The target is coenzyme PQQ synthesis protein D (PqqD) from Actinomycetes.

Target sequence: MSFTLARHVTRSATEGGMVLLDERSGRYWQLNATGATVLEALLDTGDEALAAAALRERCPSAGDRAERDVGRLVAMLRDAGLVVS

Starting minibinder: DSAYLIEFTPDPDDPDVYHGRPAPGEPAAFSLELILRPDPDSDGYTLTVKVFADGTVRESSRRLSAAEIDRARPAALFAVALGLFEEADLALFR

The predicted pose of the binder on its target:
């Protein structure tokens, strides 16, 4: 239901992407423009289906794989300790 | 045009260098180096991006002013690096 950045993570939007700083570990993470679109939709809505719709709008070729691609990104962000959901 | 997540870590021996690699779970086929050096001809810096893929190294550089670096904040550095990734023909960062 809710979807948020971890408390120790700050984000900065960039031209065409996003940077996440993990302030506990000092590690930097960069999302490309497509990943930034998906993450922003998740932070705004908490809804993977709406994030998949945002992915399809940006990348129509994603088609039927959009939900899987969103799920993959969420898993990677969670495994890296960058988000809480 | 897949969503990509790249981890950057500082080089243990060179404070001017960061290493980038795809996050675990990416079908990884590349790595990166970001190199930030003072520009001898100005009060700014040169940021170089090297992309290591398919057994080759591609590189692109851009001069940065002190204002663009703004106290060497990591987010500002990586904001500029996106353009250099595209110049180095790394389509992942479009």
């Amino acid at each position: 239901m809710s979807f948020t950045l971890a408390r120790h993570v700050t984000r900065s939007a960039t031209e065409g992407g996003m940077v996440l700083l993990d302030e506990r570990s000092g590690r930097y993470w960069q999302l490309n423009a497509t990943g930034a679109t998906v993450l922003e939709a998740l932070l705004d809505t908490g809804d993977e289906a709406l994030a998949a719709a945002a992915l399809r709008e940006r990348c129509p070729s994603a088609g039927d794989r959009a939900e899987r691609d969103v799920g993959r990104l969420v898993a990677m962000l969670r495994d890296a300790g960058l988000v809480v959901s | 045009d897949s969503a990509y997540l790249i981890e950057f870590t500082p080089d243990p021996d060179d404070p001017d260098v960061y290493h980038g690699r795809p996050a675990p779970g990416e079908p990884a086929a590349f790595s990166l180096e970001l190199i930030l050096r003072p520009d001898p001809d100005s009060d700014g810096y040169t940021l170089t991006v090297k992309v290591f893929a398919d057994g080759t190294v591609r590189e692109s550089s851009r001069r940065l002013s002190a204002a663009e670096i703004d106290r060497a904040r990591p987010a500002a550095l990586f904001a500029v690096a996106l353009g250099l990734f595209e110049e180095a023909d790394l389509a992942l960062f479009r």

All structures and binding effects here are computational predictions, not laboratory measurements.

## Mutant 1

Problem: Does F78M, in the binder's first helix, improve predicted binding?

Solution: No; it is neither better nor worse. Methionine covers target V19 and Y28 as phenylalanine does, though a backbone hydrogen bond to target Q30 disappears. The starting design remains the incumbent.

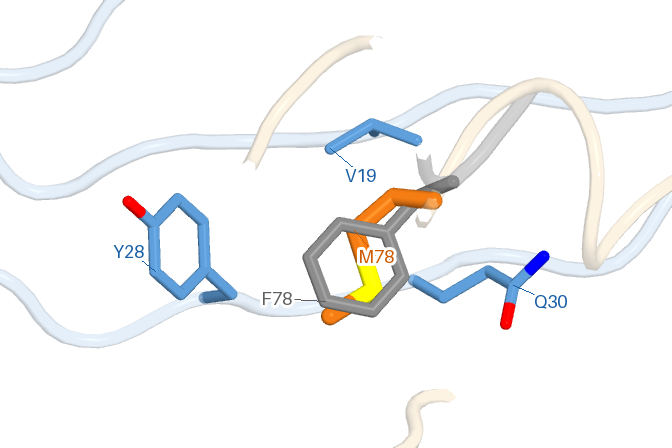
F78M beside target V19, Y28 and Q30, with the old side chain gray, the new one orange and target residues blue. Each close-up shows one of several predicted models, with close polar atoms joined by dashes; the description keeps to bonds found in a majority of the models.

## Mutant 2

Problem: What would you expect from A3Y, in the binder's N-terminal loop?

Solution: Expect weaker binding. Alanine touches target T34; tyrosine also reaches G35, D69, L73 and M76. However, binder L5 loses target L77, so the bulky ring may unseat its neighbor. The incumbent stays.

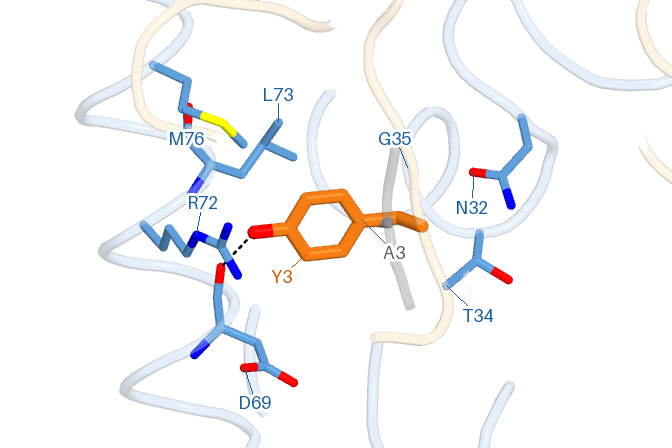
A3Y among target T34, G35, D69, L73 and M76.

## Mutant 3

Problem: Is L5N, in the binder's first strand, predicted to bind better?

Solution: No, far worse, and it is dropped. Leucine nestles among target W29, L31, M76 and L77; with asparagine, no reliable pose emerges. A polar amide probably cannot satisfy this hydrophobic pocket.

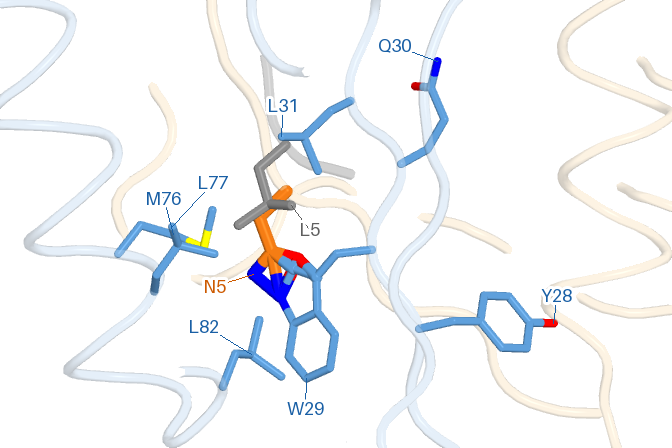
L5N with target W29, L31, M76 and L77.

## Mutant 4

Problem: Quick check on A3P: gain, loss, or wash?

Solution: A predicted gain, making this the incumbent. Proline gives up alanine's backbone hydrogen bond to target R72, but keeps T34 and adds G35, L55 and D69. Its compact ring plausibly fills the space between these target residues while stiffening the loop.

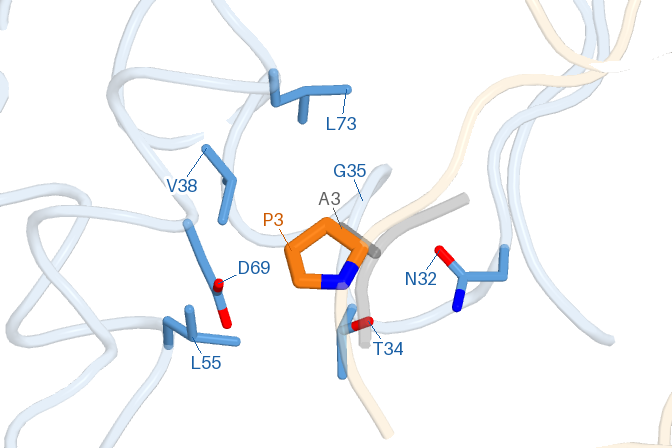
A3P against target T34, G35, L55 and D69.

## Mutant 5

Problem: Do S2R, F8Y and P10R together improve predicted binding?

Solution: Yes, greatly, and all three carry forward. In the first strand, binder Y8 keeps phenylalanine's backbone pairing with target Y28 and its contact with Q30, adding packing on Y28 and a hydrogen bond to Q30. Binder R2 retains a backbone bond to target N32, despite approaching the like-charged R72. Position 10 makes no lasting contact either way. Tyrosine's hydroxyl is an attractive explanation, but no substitution can be credited alone.

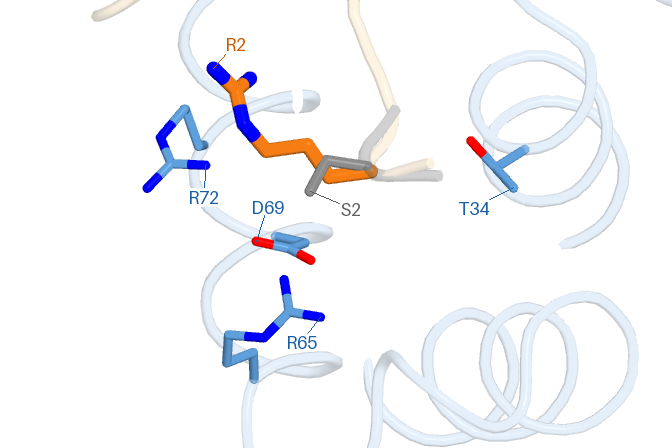
S2R near target T34, R65, D69 and R72.

## Mutant 6

Problem: What would you expect from D1E and A23V in the binder's loops, with A75V in its first helix?

Solution: Expect much weaker binding. Position 1 keeps its backbone bond to target T34. V23 adds target M76 to W29, and V75 spreads from target V19 to R11, S12 and L21. Binder L82 loses target N32. Extra bulk may shift the fit, though the cause is not isolated. None is kept.

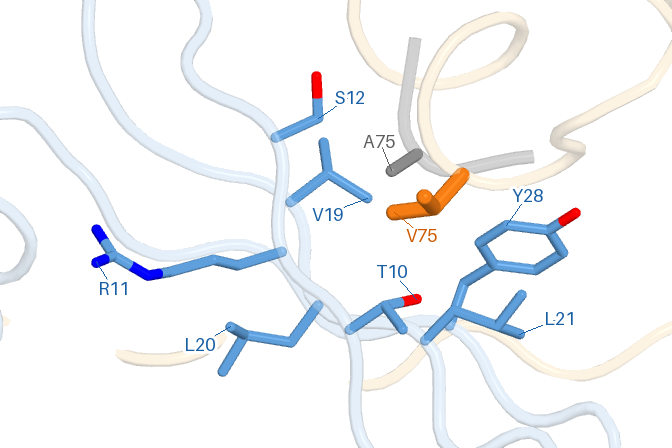
A75V near target R11, S12, V19 and L21, with the old binder laid onto the new pose.

## Mutant 7

Problem: Is the combination of I6L, E26Q and F78W predicted to bind better?

Solution: No, worse, so the incumbent stands. Binder L6 preserves backbone pairing with target Q30, and loop residue Q26 rests on target M76, which glutamate only grazes. W78 retains target Y28 but loses V19 and the bond to Q30, while binder A75 and A79 also lose contacts. Tryptophan may displace the helix, but the other substitutions could contribute.

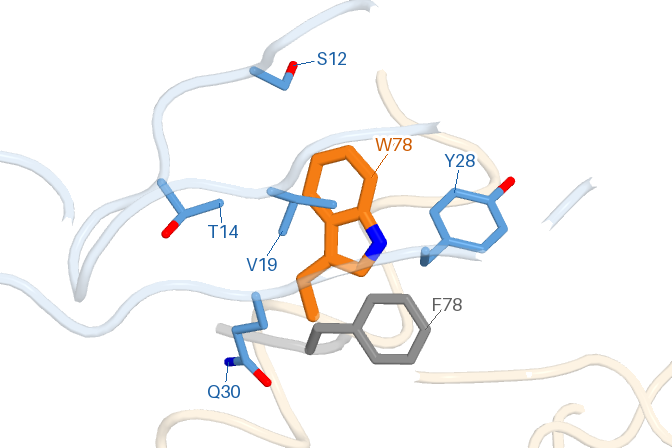
F78W beside target V19, Y28 and Q30.

## Mutant 8

Problem: F78M on the present incumbent: gain, loss, or wash?

Solution: A predicted gain, and it is adopted. This time methionine keeps the backbone bond to target Q30 along with packing on V19 and Y28. Binder P24 picks up target W29, while binder P27 leaves target R72. A flexible side chain may suit the altered surroundings: a substitution's value can depend on its background.

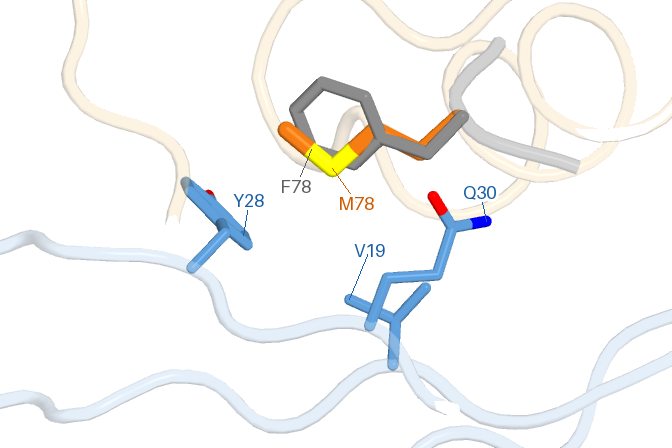
F78M with target V19, Y28 and Q30.

## Mutant 9

Problem: Does I6L alone improve predicted binding?

Solution: No, it is a large regression and is discarded. Backbone pairing with target Q30 survives, but binder P3, Y8 and P24 lose packing on target G35, Y28 and W29, respectively. Isoleucine's beta branch favors strands and may hold this stretch in shape.

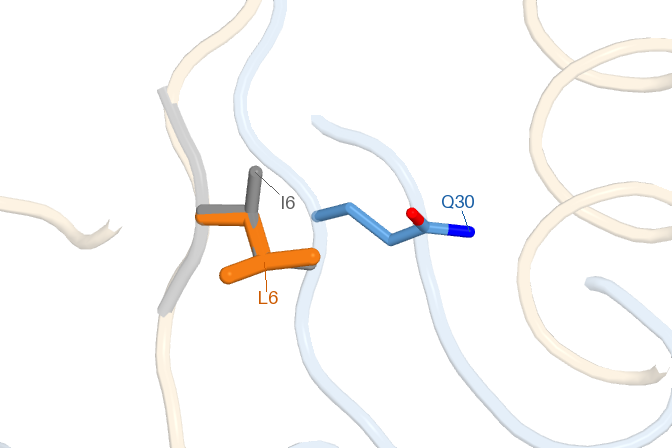
I6L next to target Q30.

## Mutant 10

Problem: What would you expect from A28G, in a binder loop?

Solution: Expect much weaker binding. Neither residue consistently touches the target, though binder P24 slips off target W29 and binder E26 meets target M76. Glycine may loosen the loop, but contacts alone do not explain so large a drop. Alanine stays.

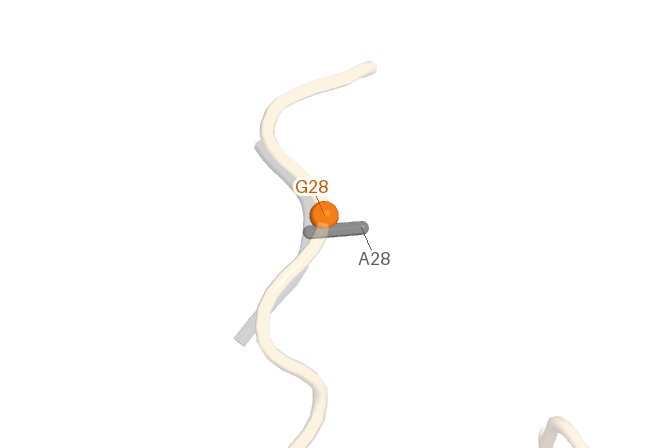
A28G, with no target residue close enough to draw.

## Mutant 11

Problem: Is the combination of L5E, T9V and E26D predicted to bind better?

Solution: No, far worse; none is retained. Binder E5 and D26 both form salt bridges with target R72, and position 9 still touches target R27. But position 5 loses target W29 and L77. The salt bridges probably cannot repay putting charge in a hydrophobic pocket, although the effects are not separated.

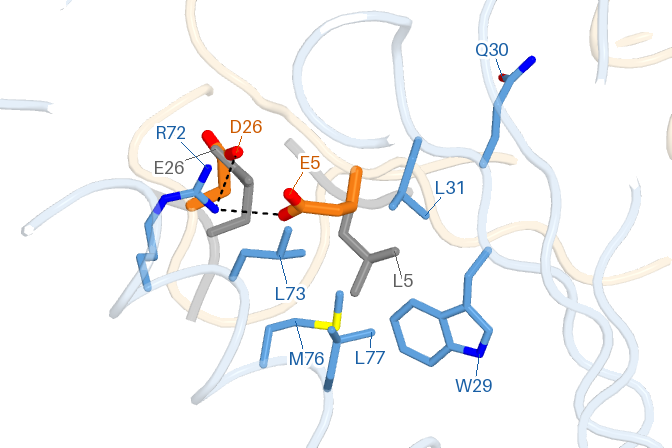
L5E and E26D with target W29, L31, R72, M76 and L77.

## Mutant 12

Problem: Quick check on P3I: gain, loss, or wash?

Solution: A large predicted loss, so proline stays. Isoleucine keeps target T34, G35 and L73 but misses L55 and D69, and binder D1 and R2 lose their backbone bonds to target T34. Proline's shape and rigidity seem to matter beyond hydrophobicity.

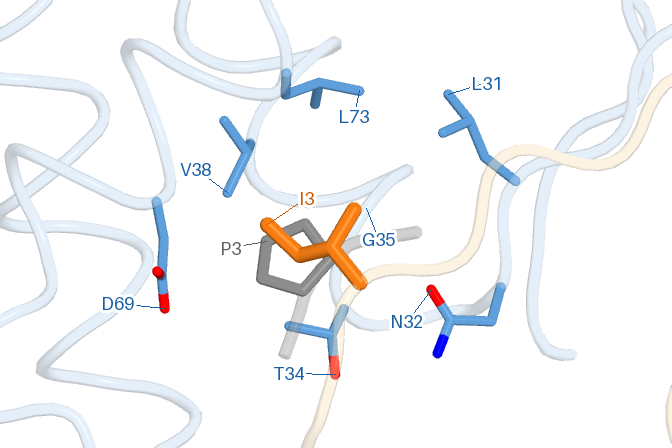
P3I near target T34, G35, D69 and L73.

## Mutant 13

Problem: Does R2H improve predicted binding?

Solution: No, it is a regression, and arginine remains. Histidine keeps the backbone bonds to target N32 and T34 and removes the like-charge pairing with R72. Yet binder P3 loses target G35, and P24 loses target W29. The contacts leave arginine's advantage unclear.

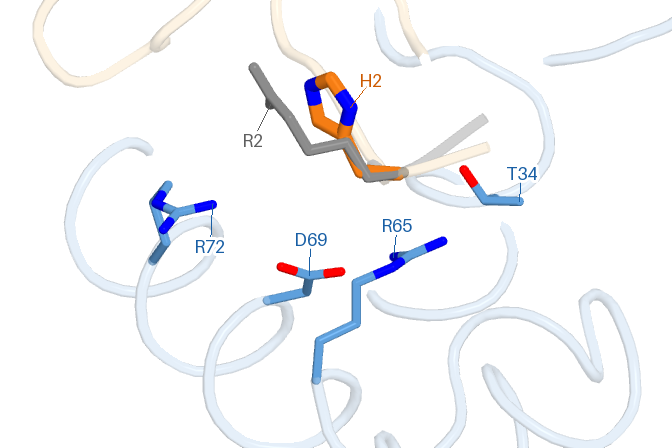
R2H near target T34 and R72.

## Mutant 14

Problem: What would you expect from L5R?

Solution: Expect far weaker binding. Leucine's seat among target W29, L31, M76 and L77 gives way to no dependable pose at all. Like asparagine and glutamate, arginine appears too polar for this pocket. Leucine stays.

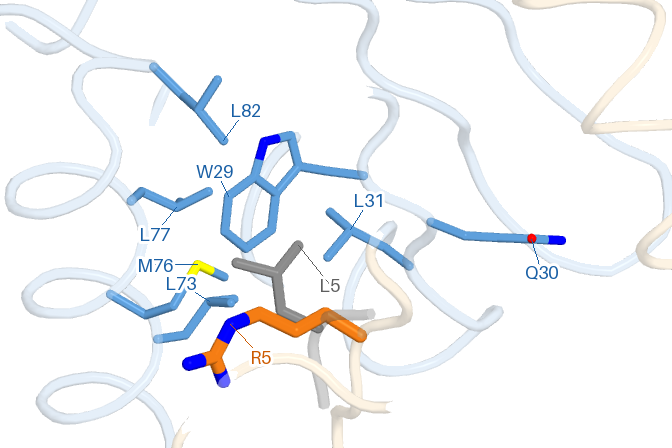
L5R with target W29, L31, M76 and L77.

## Mutant 15

Problem: Is A75S predicted to bind better?

Solution: No, worse, and it is set aside. Serine still touches target V19, but binder Y4 loses backbone pairing with target N32, and P24 leaves target W29. A hydroxyl probably suits valine's nonpolar surface less than alanine's methyl does.

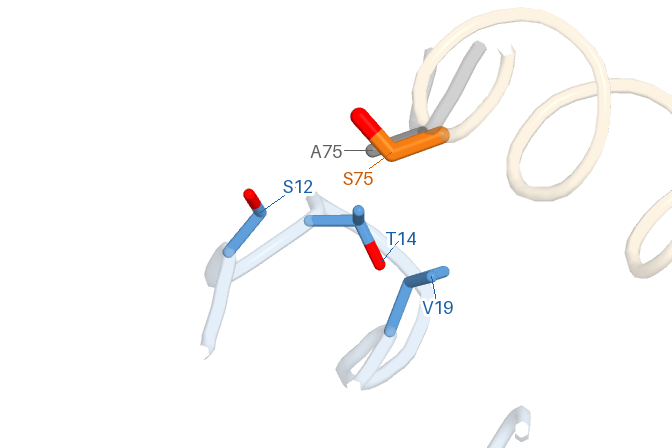
A75S beside target S12, T14 and V19.

## Mutant 16

Problem: L82M, in the binder's first helix: gain, loss, or wash?

Solution: A predicted loss, leaving the incumbent in place. Both side chains lie against target Q30 and N32. Binder P24 again loses target W29, while R2 and E26 gain packing. These changes offer no clear explanation.

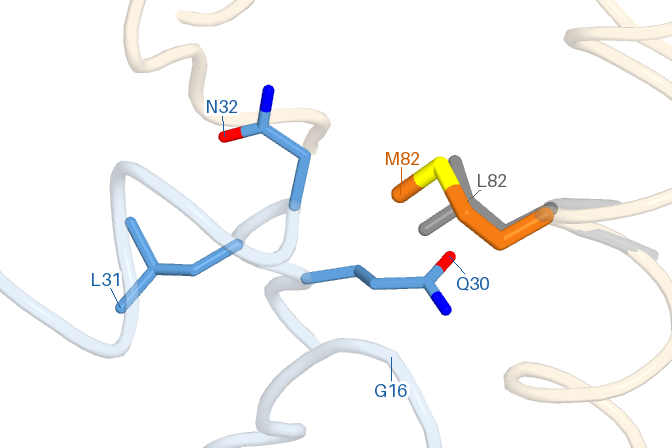
Binder L82M beside target Q30 and N32.

## Mutant 17

Problem: Does A75L improve predicted binding?

Solution: No, it is a large regression and is not kept. Leucine retains target V19 and adds S12, with no contact lost elsewhere. Together with the valine and serine results, this suggests a tight spot best suited to something small and nonpolar.

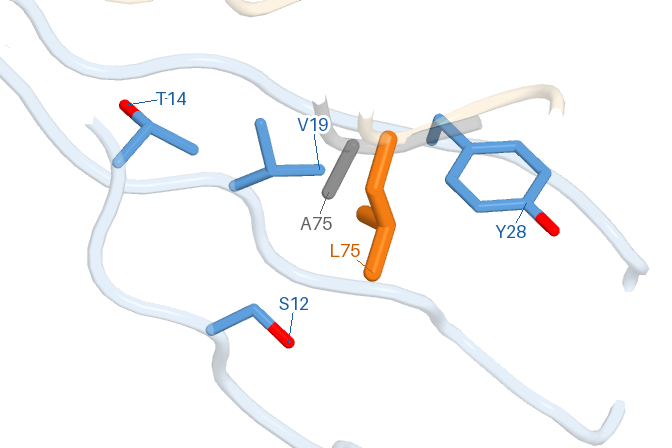
A75L near target S12, T14, V19 and Y28.

## Mutant 18

Problem: What would you expect from L32I and I35T in the binder's third strand, with D70R in a loop?

Solution: Expect much weaker binding. None of these positions holds a target contact before or after. Still, binder Y4 loses backbone pairing with target N32, binder L82 leaves N32, and P24 leaves target W29. The supporting fold may be disturbed. All three are dropped.

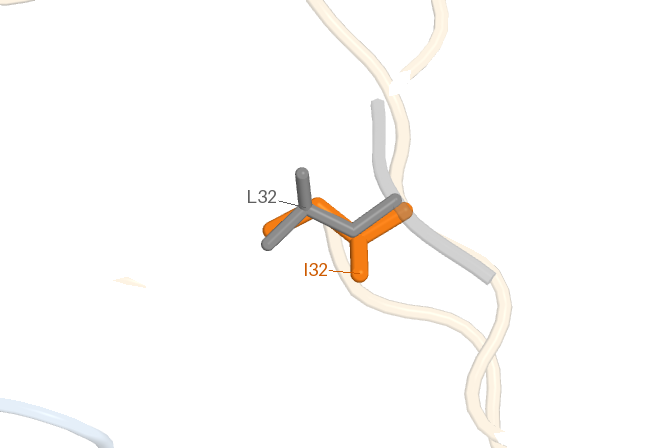
L32I, with no target residue within drawing range.

## Mutant 19

Problem: Is the combination of D1S, T56R and L77V predicted to bind better?

Solution: No, comparable, so the incumbent remains. Binder S1 keeps the bond to target T34, which uses the backbone and so need not depend on aspartate. Binder positions 56, in a strand, and 77, in the first helix, make no persistent target contact with either residue.

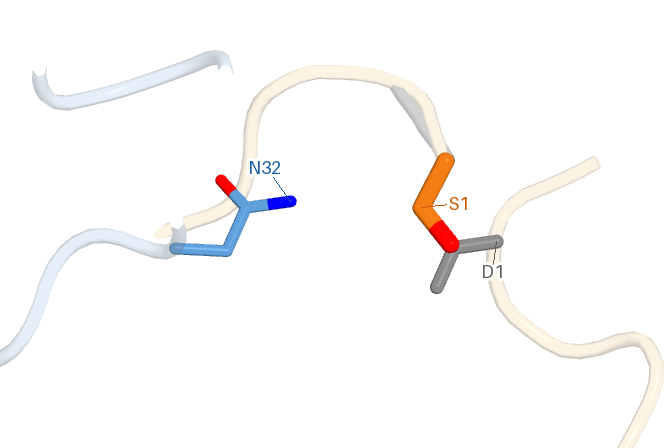
D1S near target N32.

## What the predictions favor

The best design is mutant 8, carrying S2R, A3P, F8Y, P10R and F78M. It is predicted to bind far better than the start, with a confidently modelled interface.

Final sequence: DRPYLIEYTRDPDDPDVYHGRPAPGEPAAFSLELILRPDPDSDGYTLTVKVFADGTVRESSRRLSAAEIDRARPAALMAVALGLFEEADLALFR

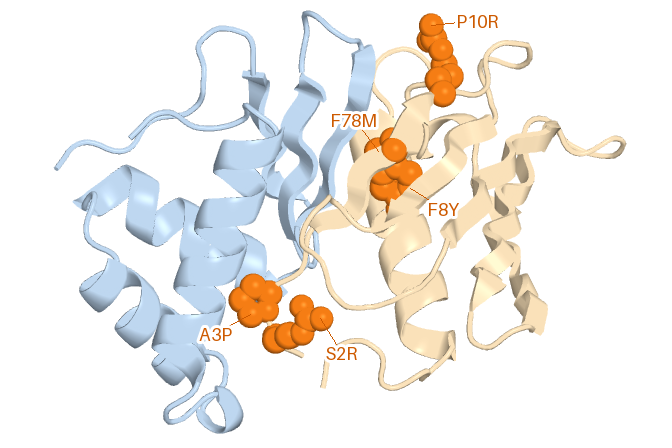
The final complex, with the target pale blue, the binder pale orange and side chains that differ from the start as orange spheres.

The predictions favor a binder whose Y4, I6 and Y8 pair backbones with target N32, Q30 and Y28, with beta-branched isoleucine at position 6. Hydrophobic L5 fills the pocket of target W29, L31, M76 and L77, and compact, rigid P3 sits against target T34, G35, L55, D69 and L73. Binder Y8 offers target Q30 a hydrogen bond, while binder E7 forms a salt bridge with target R27.

Along the binder's helix, they favor small, nonpolar A75 against target V19, flexible M78 across target V19 and Y28, and leucine at 82 against target Q30 and N32. Arginine is preferred to histidine at binder position 2.

They disfavor polar or charged side chains at binder position 5, bulky ones at 3 and 75, and glycine at 28. Extra contacts alone do not ensure better predicted binding, and residues away from the interface can still matter.